Client: The target is a halobacterial output domain-containing protein, with this sequence: MTRTDLLTEVVKAVAAADGVEPSAVEPLHEYIDPEVLYRLDGVENDTEWRFTFRYGTHYVTISHDSRVVVDGDFHRSERSA

The starting nanobody, numbered sequentially like the target, is: EVQLAESGGGLVEPGGSLRLSCAASGRISRINSMGWGRQAPGKQRELVATINSGGSTNYVDSVKGRFTISRDNAKNTVYLQMNSLKPEDTAVYYCNALALLYSGDIVYSWGQGTQVTVSS

Co-folded model of the target and the binder:
């Protein structure tokens, strides 16, 4: 999981929850330091974990398997389907 | 769910030394990373030093060779040894942790801060 991919997936998930294009979502850095996402790369892959933060009016949860959940609803971008 | 308790700040002359301490408490399964940030008047807070669970460290260039971060895993405590202090080091220093809780949640937390003043 790269920092760019994770950052992009978070923005897309919030956009989907709001029913808007990703370009209409507020900048991530207004809600969380993006450096936190980079430090998550150091967490061991064999440990189940999740990380929750506030993004606008939503709670976003990222997990060890790269799942992104917004307000309890699972969101994943469908690109190759 | 994570409390961070900082200590060790104070007033020191240029060239002097201080040692900051920060203890993390809560229902912590493992501390993934701990560190120190600082915020000088009129500036944004910046990470200064970090240390991960394996002991790997990272420093901002302005403190390399002068500051040393270390941790005591048994106490969930991080230290910042600050040597050769300069007036530019004057700031509120904040402890920081990225911690895995027993619940499986990772929490990113900042402490309340401790003042470091380097004055002639």
């Amino acid at each position: 999981m790269t920092r760019t991919d994770l950052l992009t997936e978070v923005v897309k998930a919030v956009a989907a929850a709001d029913g808007v294009e990703p370009s209409a979502v507020e900048p991530l850095h207004e809600y969380i330091d993006p450096e936190v996402l980079y430090r998550l790369d150091g967490v061991e892959n064999d440990t189940e974990w999740r990380f929750t933060f506030r993004y606008g009016t939503h709670y976003v949860t990222i997990s060890h398997d790269s799942r992104v959940v917004v307000d309890g609803d699972f969101h994943r971008s469908e690109r190759s389907a | 769910e994570v409390q961070l308790a900082e200590s060790g700040g104070g007033l020191v002359e240029p060239g002097g030394s201080l040692r900051l301490s920060c203890a993390a408490s809560g229902r912590i399964s493992r501390i993934n990373s701990m560190g120190w940030g600082r915020q000088a008047p009129g500036k944004q807070r910046e990470l200064v030093a970090t240390i991960n669970s394996g002991g790997s460290t990272n420093y901002v260039d302005s403190v390399k060779g002068r500051f040393t971060i270390s941790r005591d895993n048994a106490k969930n405590t991080v230290y910042l040894q600050m040597n050769s202090l300069k007036p530019e080091d004057t700031a509120v220093y904040y402890c920081n942790a990225l911690a895995l809780l027993y619940s499986g949640d990772i929490v990113y937390s900042w402490g309340q801060g401790t003042q470091v003043t380097v004055s002639s």

Consultant: All structures and outcomes here are computed, so they are predictions of binding rather than measurements.

Client: What does G to T at position 104 of the nanobody do?

Consultant: Predicted binding is essentially unchanged. G104, in CDR3, pairs backbone to backbone with the target's R50, a strand residue. Threonine keeps that pairing and adds another hydrogen bond to R50, without evident benefit. The starting design remains the template, the best design so far.

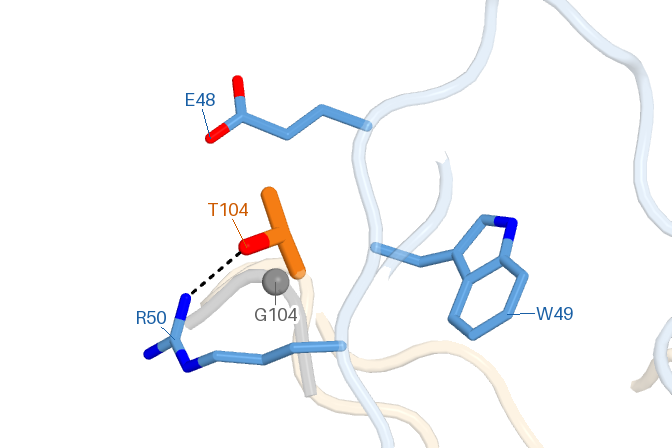
G to T at position 104 beside target E48, W49 and R50, with the old side chain gray, the new one orange and target residues blue. The close-ups each come from a single predicted structure, whose polar contacts are dashed; the text counts only contacts that most of the models share.

Client: And I to W at position 106?

Consultant: The predicted effect is negative. I106, also in CDR3, nestles among the target's L40, V43, W49 and F51 while its backbone bonds to R50. With tryptophan, no reliable binding arrangement emerges, perhaps because the ring is too large for this hydrophobic patch.

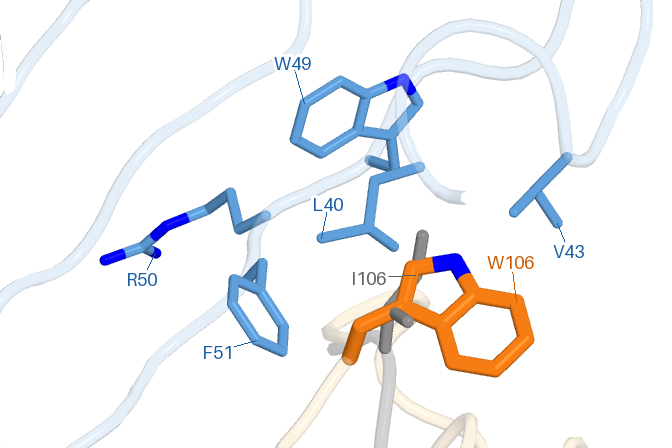
I to W at position 106, with target L40, V43, W49, R50 and F51.

Client: What about R to Y at position 30, G to D at 104 and I to T at 106?

Consultant: This candidate is far inferior by the score, and its placement is uncertain. R30, in CDR1, only grazed the target. Threonine brings a polar group to the hydrophobic patch, and aspartate may repel the target's E48, but the edits' shares cannot be separated.

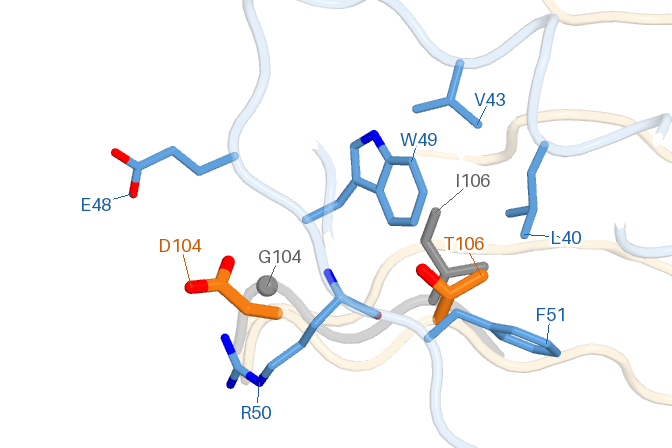
I to T at 106 and G to D at 104, laid onto the template's pose, with target L40, V43 and E48 to F51.

Client: How does Y to D at position 108 fare?

Consultant: Predicted affinity is higher, and this becomes the template. The CDR3 tyrosine lay against the target's V36 and F51, which aspartate hardly reaches. Meanwhile, the binder's L100 gains contact with target W49. Removing the ring may let the loop settle more favorably.

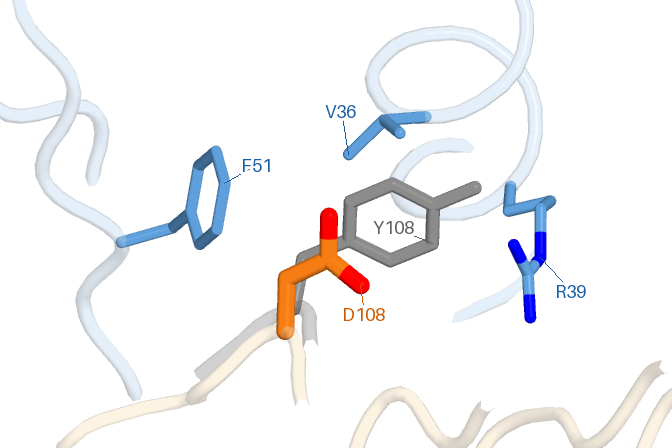
Y to D at position 108, with target V36, R39 and F51.

Client: Then I to V at position 106?

Consultant: Predicted binding is weaker, so the template stays. Valine retains the target's L40, W49 and F51 and the backbone bond to R50, but loses V43. Being one carbon shorter, it probably leaves the patch underfilled in this setting.

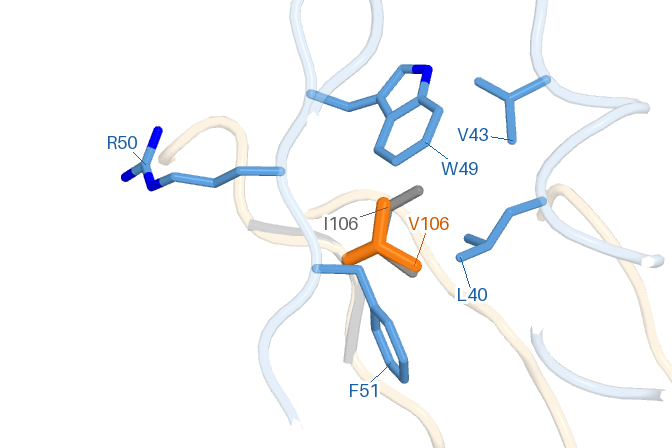
I to V at position 106, with target L40, V43, W49, R50 and F51.

Client: Suppose we combine S to N at position 33, D to N at 105 and I to V at 106.

Consultant: That is predicted to destabilize the complex greatly, leaving no trustworthy structure. In the template, CDR1's S33 hydrogen-bonds to target R39 and CDR3's D105 forms a salt bridge with target R50. Disturbing both while shortening residue 106 may be too much at once.

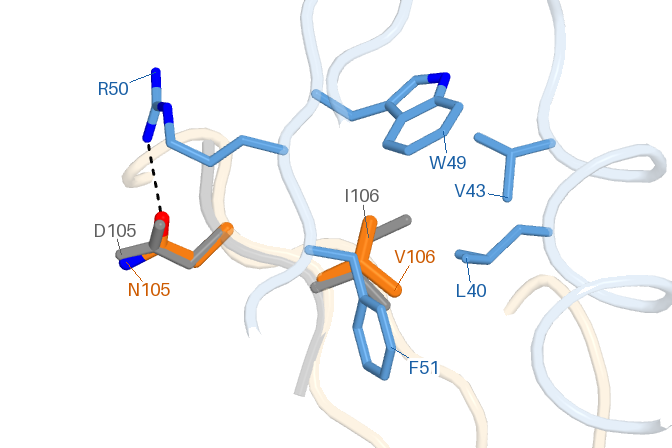
I to V at 106 and D to N at 105, with target L40, V43, W49, R50 and F51.

Client: And N to L at position 32, G to R at 104 and D to N at 105?

Consultant: Predicted affinity holds level, and the template is kept. In CDR1, leucine touches target V43 as asparagine did. R104 adds contact with target E48 and a hydrogen bond to its backbone. However, N105 trades the R50 salt bridge for a hydrogen bond, and I106 loses V43. Gains and losses may cancel.

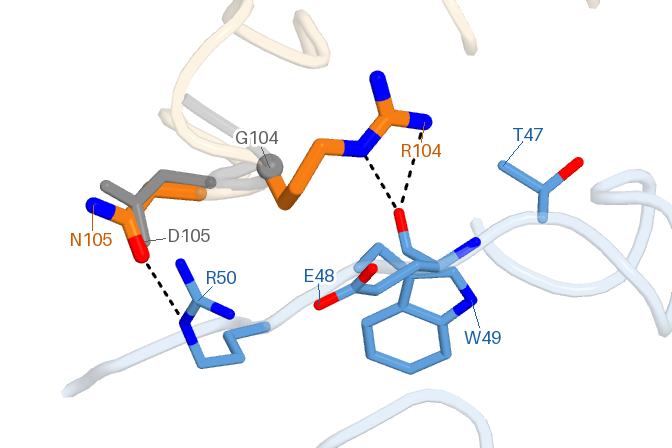
G to R at 104 and D to N at 105, with target T47 to R50.

Client: What of A to V at position 99, G to R at 104 and I to V at 106?

Consultant: The score shows no real difference. Neither residue at 99, in CDR3, contacts the target steadily. R104 again engages the target's E48, and V106 again misses V43. Arginine plausibly offsets valine's cost, though the edit at 99 clouds the comparison.

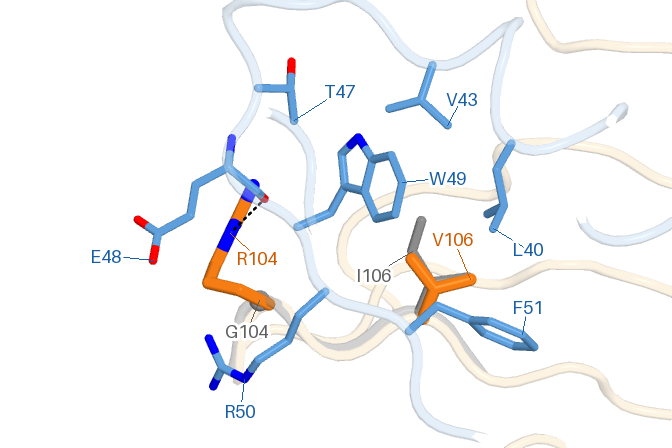
I to V at 106 and G to R at 104, with target L40, V43 and T47 to F51.

Client: Does N to L at position 32 matter alone?

Consultant: Its predicted effect is neutral, so it is not carried forward here. Leucine suits the target's hydrophobic V43, but asparagine already touched it, and the binder's I106 now loses that contact.

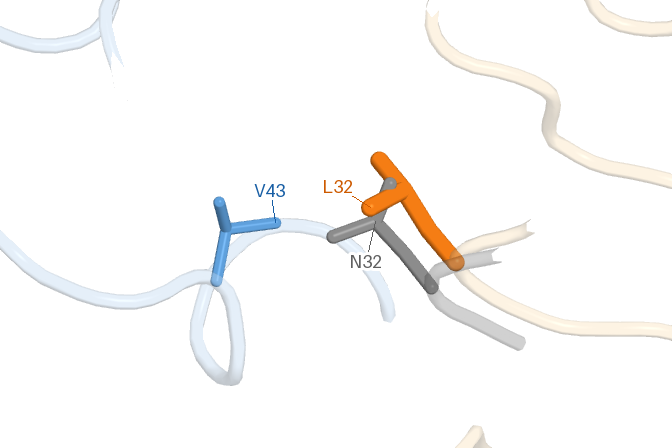
N to L at position 32, with target V43.

Client: And D to N at position 105 alone?

Consultant: Predicted binding stays about the same. Asparagine still rests against the target's R50, with a hydrogen bond replacing the salt bridge. A polar partner seems sufficient, even without a charge.

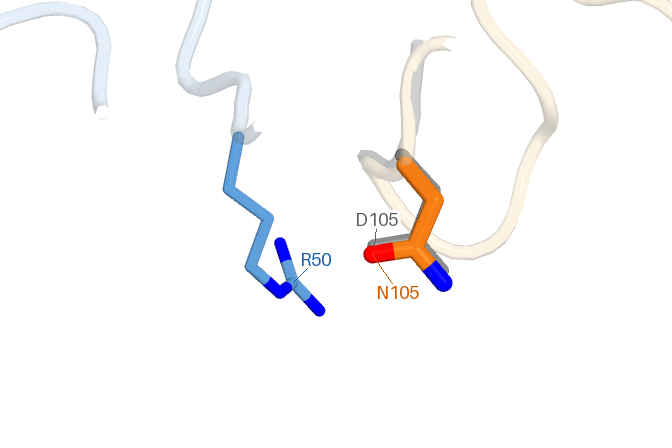
D to N at position 105, with target R50.

Client: How about S to D at position 33, L to T at 100 and S to Y at 103?

Consultant: Predicted affinity is much lower, with no dependable fit to the target. These positions supplied a hydrogen bond to target R39, hydrophobic contact with W49 and a backbone-mediated bond to R50. Losing the leucine is a plausible cause, but it is not isolated.

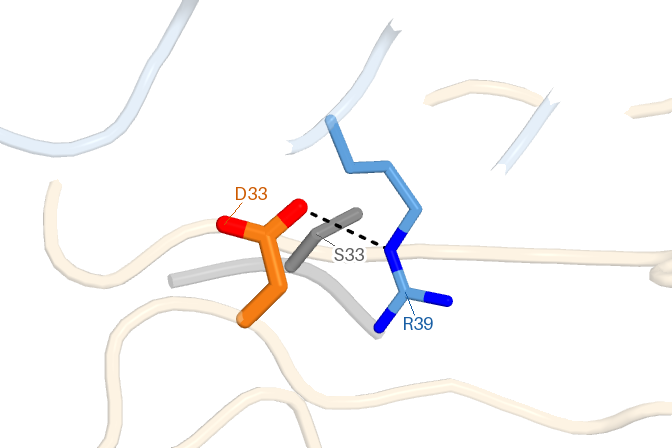
S to D at position 33, with target R39.

Client: What happens with G to Y at position 35?

Consultant: It is inferior by the score. This CDR1 position only skims the target's R39 with either residue. The binder's S33 gains a backbone-mediated bond to R39, but its T50, in CDR2, loses contact with it. The ring may crowd its neighbors while offering little itself.

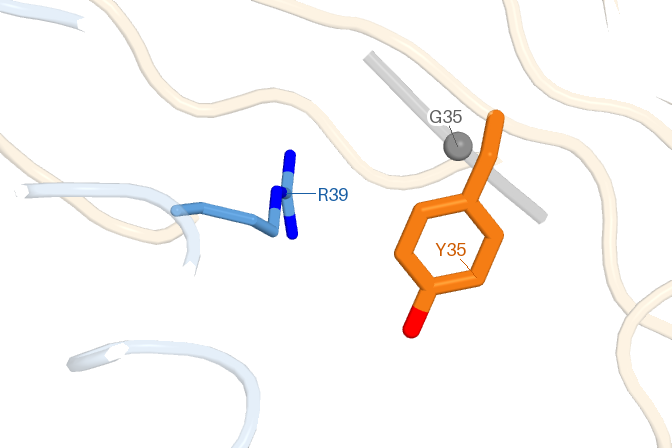
G to Y at position 35, with target R39.

Client: And N to S at position 52, I to V at 106 and D to Y at 108?

Consultant: Together they have a negative predicted effect. Position 52, in CDR2, has no lasting target contact either way. Tyrosine regains the target's V36 and F51, while valine misses L40 and V43. The binder's L98 picks up L40, but its T50 loses R39. The result fits the earlier single edits at 106 and 108.

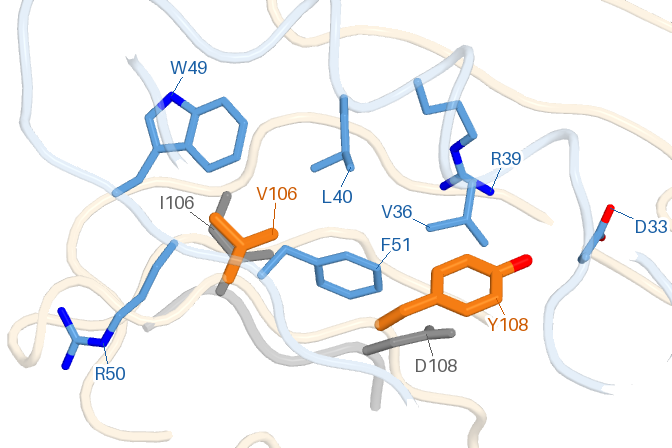
I to V at 106 and D to Y at 108, with target D33, V36, R39, L40 and W49 to F51.

Client: What about S to D at position 33, M to L at 34 and D to E at 108?

Consultant: Predicted binding weakens. The binder's D33 upgrades serine's hydrogen bond to a salt bridge with target R39, and framework L47 also reaches R39. Residues 34 and 108 remain marginal to the interface. These contacts do not explain the decline.

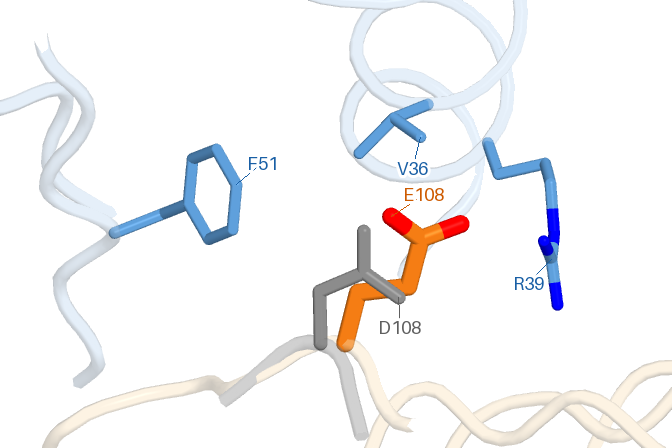
D to E at position 108, with target V36, R39 and F51.

Client: And S to D at position 33, G to E at 35 and D to Q at 108?

Consultant: Predicted affinity hardly moves, and the template stands. Both new acidic side chains form salt bridges with target R39, while Q108 only brushes the target. The binder's T50 loses R39 and its L100 loses W49, which may cancel any electrostatic gain.

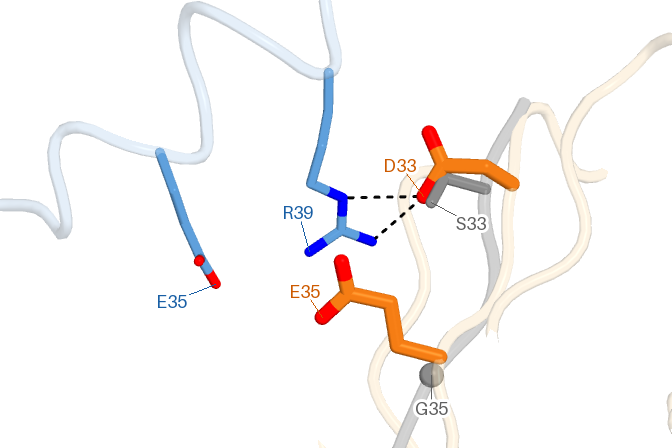
S to D at 33 and G to E at 35, with the target's E35 and R39.

Client: How do N to L at position 32, G to R at 104 and I to V at 106 fare together?

Consultant: They are predicted to stabilize the complex greatly, and this candidate becomes the template. L32 now reaches the target's W49 as well as V43, the residue V106 gives up. R104 lies along target E48 and bonds to its backbone. The binder's L47 and L98 gain R39 and L40, respectively.

Alone, the leucine was neutral and the valine unfavorable, so the benefit appears cooperative. Perhaps the smaller valine makes room for leucine while arginine secures the loop.

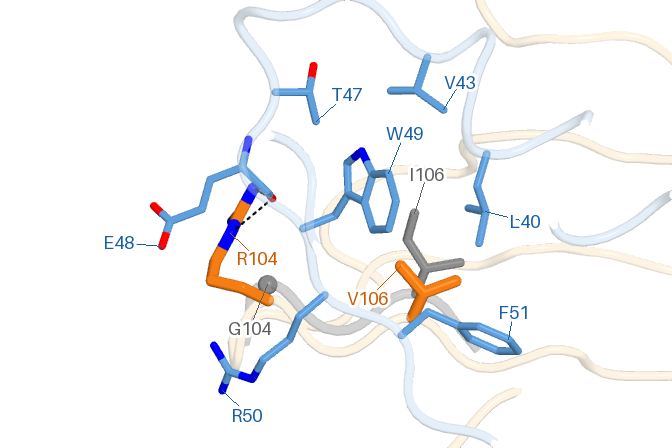
I to V at 106 and G to R at 104, with target L40, V43 and T47 to F51.

Client: What about L to S at position 32, L to S at 100 and D to I at 105?

Consultant: Predicted binding is far weaker, and no credible complex emerges. Both leucines leaned on the target's W49, and small polar serines probably cannot replace them. Isoleucine also removes a polar partner for target R50. Any of these could contribute.

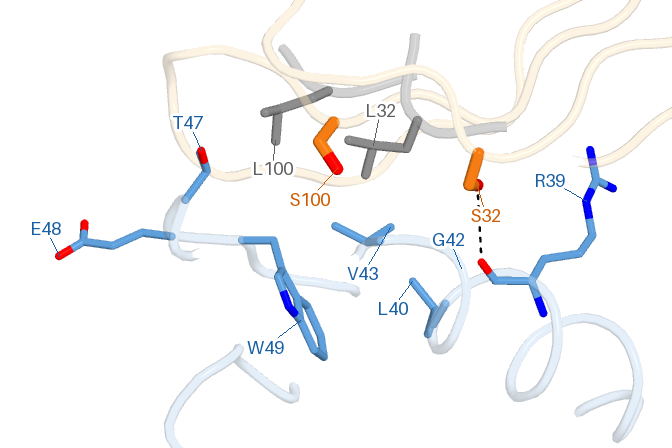
L to S at 32 and 100, with target R39, L40, G42, V43 and T47 to W49.

Client: And L to I at position 100?

Consultant: The predicted effect is strongly negative. Isoleucine still contacts the target's W49, but the binder's R104 loses its hydrogen bond to the E48 backbone. Branching closer to the main chain may shift the loop, although one lost bond hardly accounts for so large a drop.

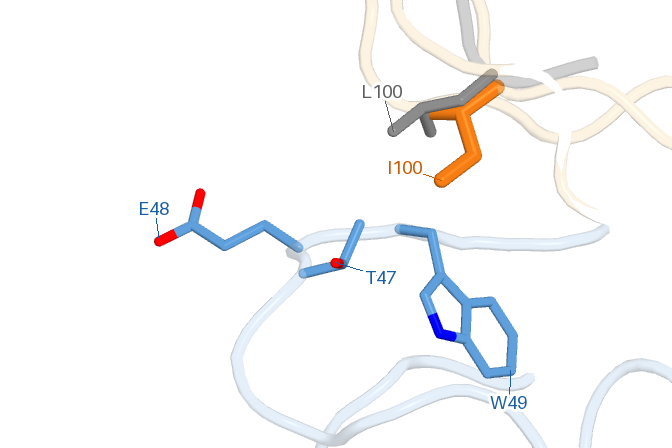
L to I at position 100, with target T47, E48 and W49.

Client: Which design is best overall?

Consultant: The template carrying N to L at position 32, G to R at 104, I to V at 106 and Y to D at 108. It is far superior to the start by the score, with a confidently modelled interface.

Its sequence is: EVQLAESGGGLVEPGGSLRLSCAASGRISRILSMGWGRQAPGKQRELVATINSGGSTNYVDSVKGRFTISRDNAKNTVYLQMNSLKPEDTAVYYCNALALLYSRDVVDSWGQGTQVTVSS

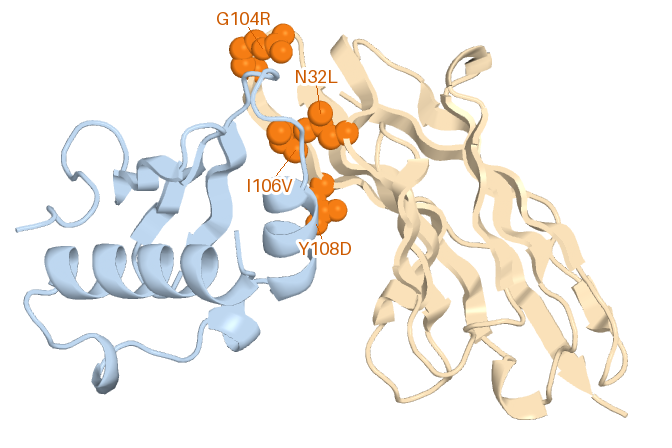
The final complex, with the target pale blue, the binder pale orange and side chains that differ from the start as orange spheres.

Client: What does this target want from a binder?

Consultant: The predictions favor aliphatic side chains over its L40, V43, W49 and F51: leucines at binder positions 32, 98 and 100, and valine at 106 when L32 and R104 accompany it. They favor CDR3 backbone pairing with target R50, arginine at 104 reaching E48, and aspartate or possibly asparagine at 105. Binder S33 and N96 provide hydrogen bonds to target R39, where added salt bridges brought no net gain. At 108, aspartate is preferred to tyrosine.

They disfavor tryptophan at 106, tyrosine at 35, isoleucine at 100, and combinations that put small polar residues at the hydrophobic positions.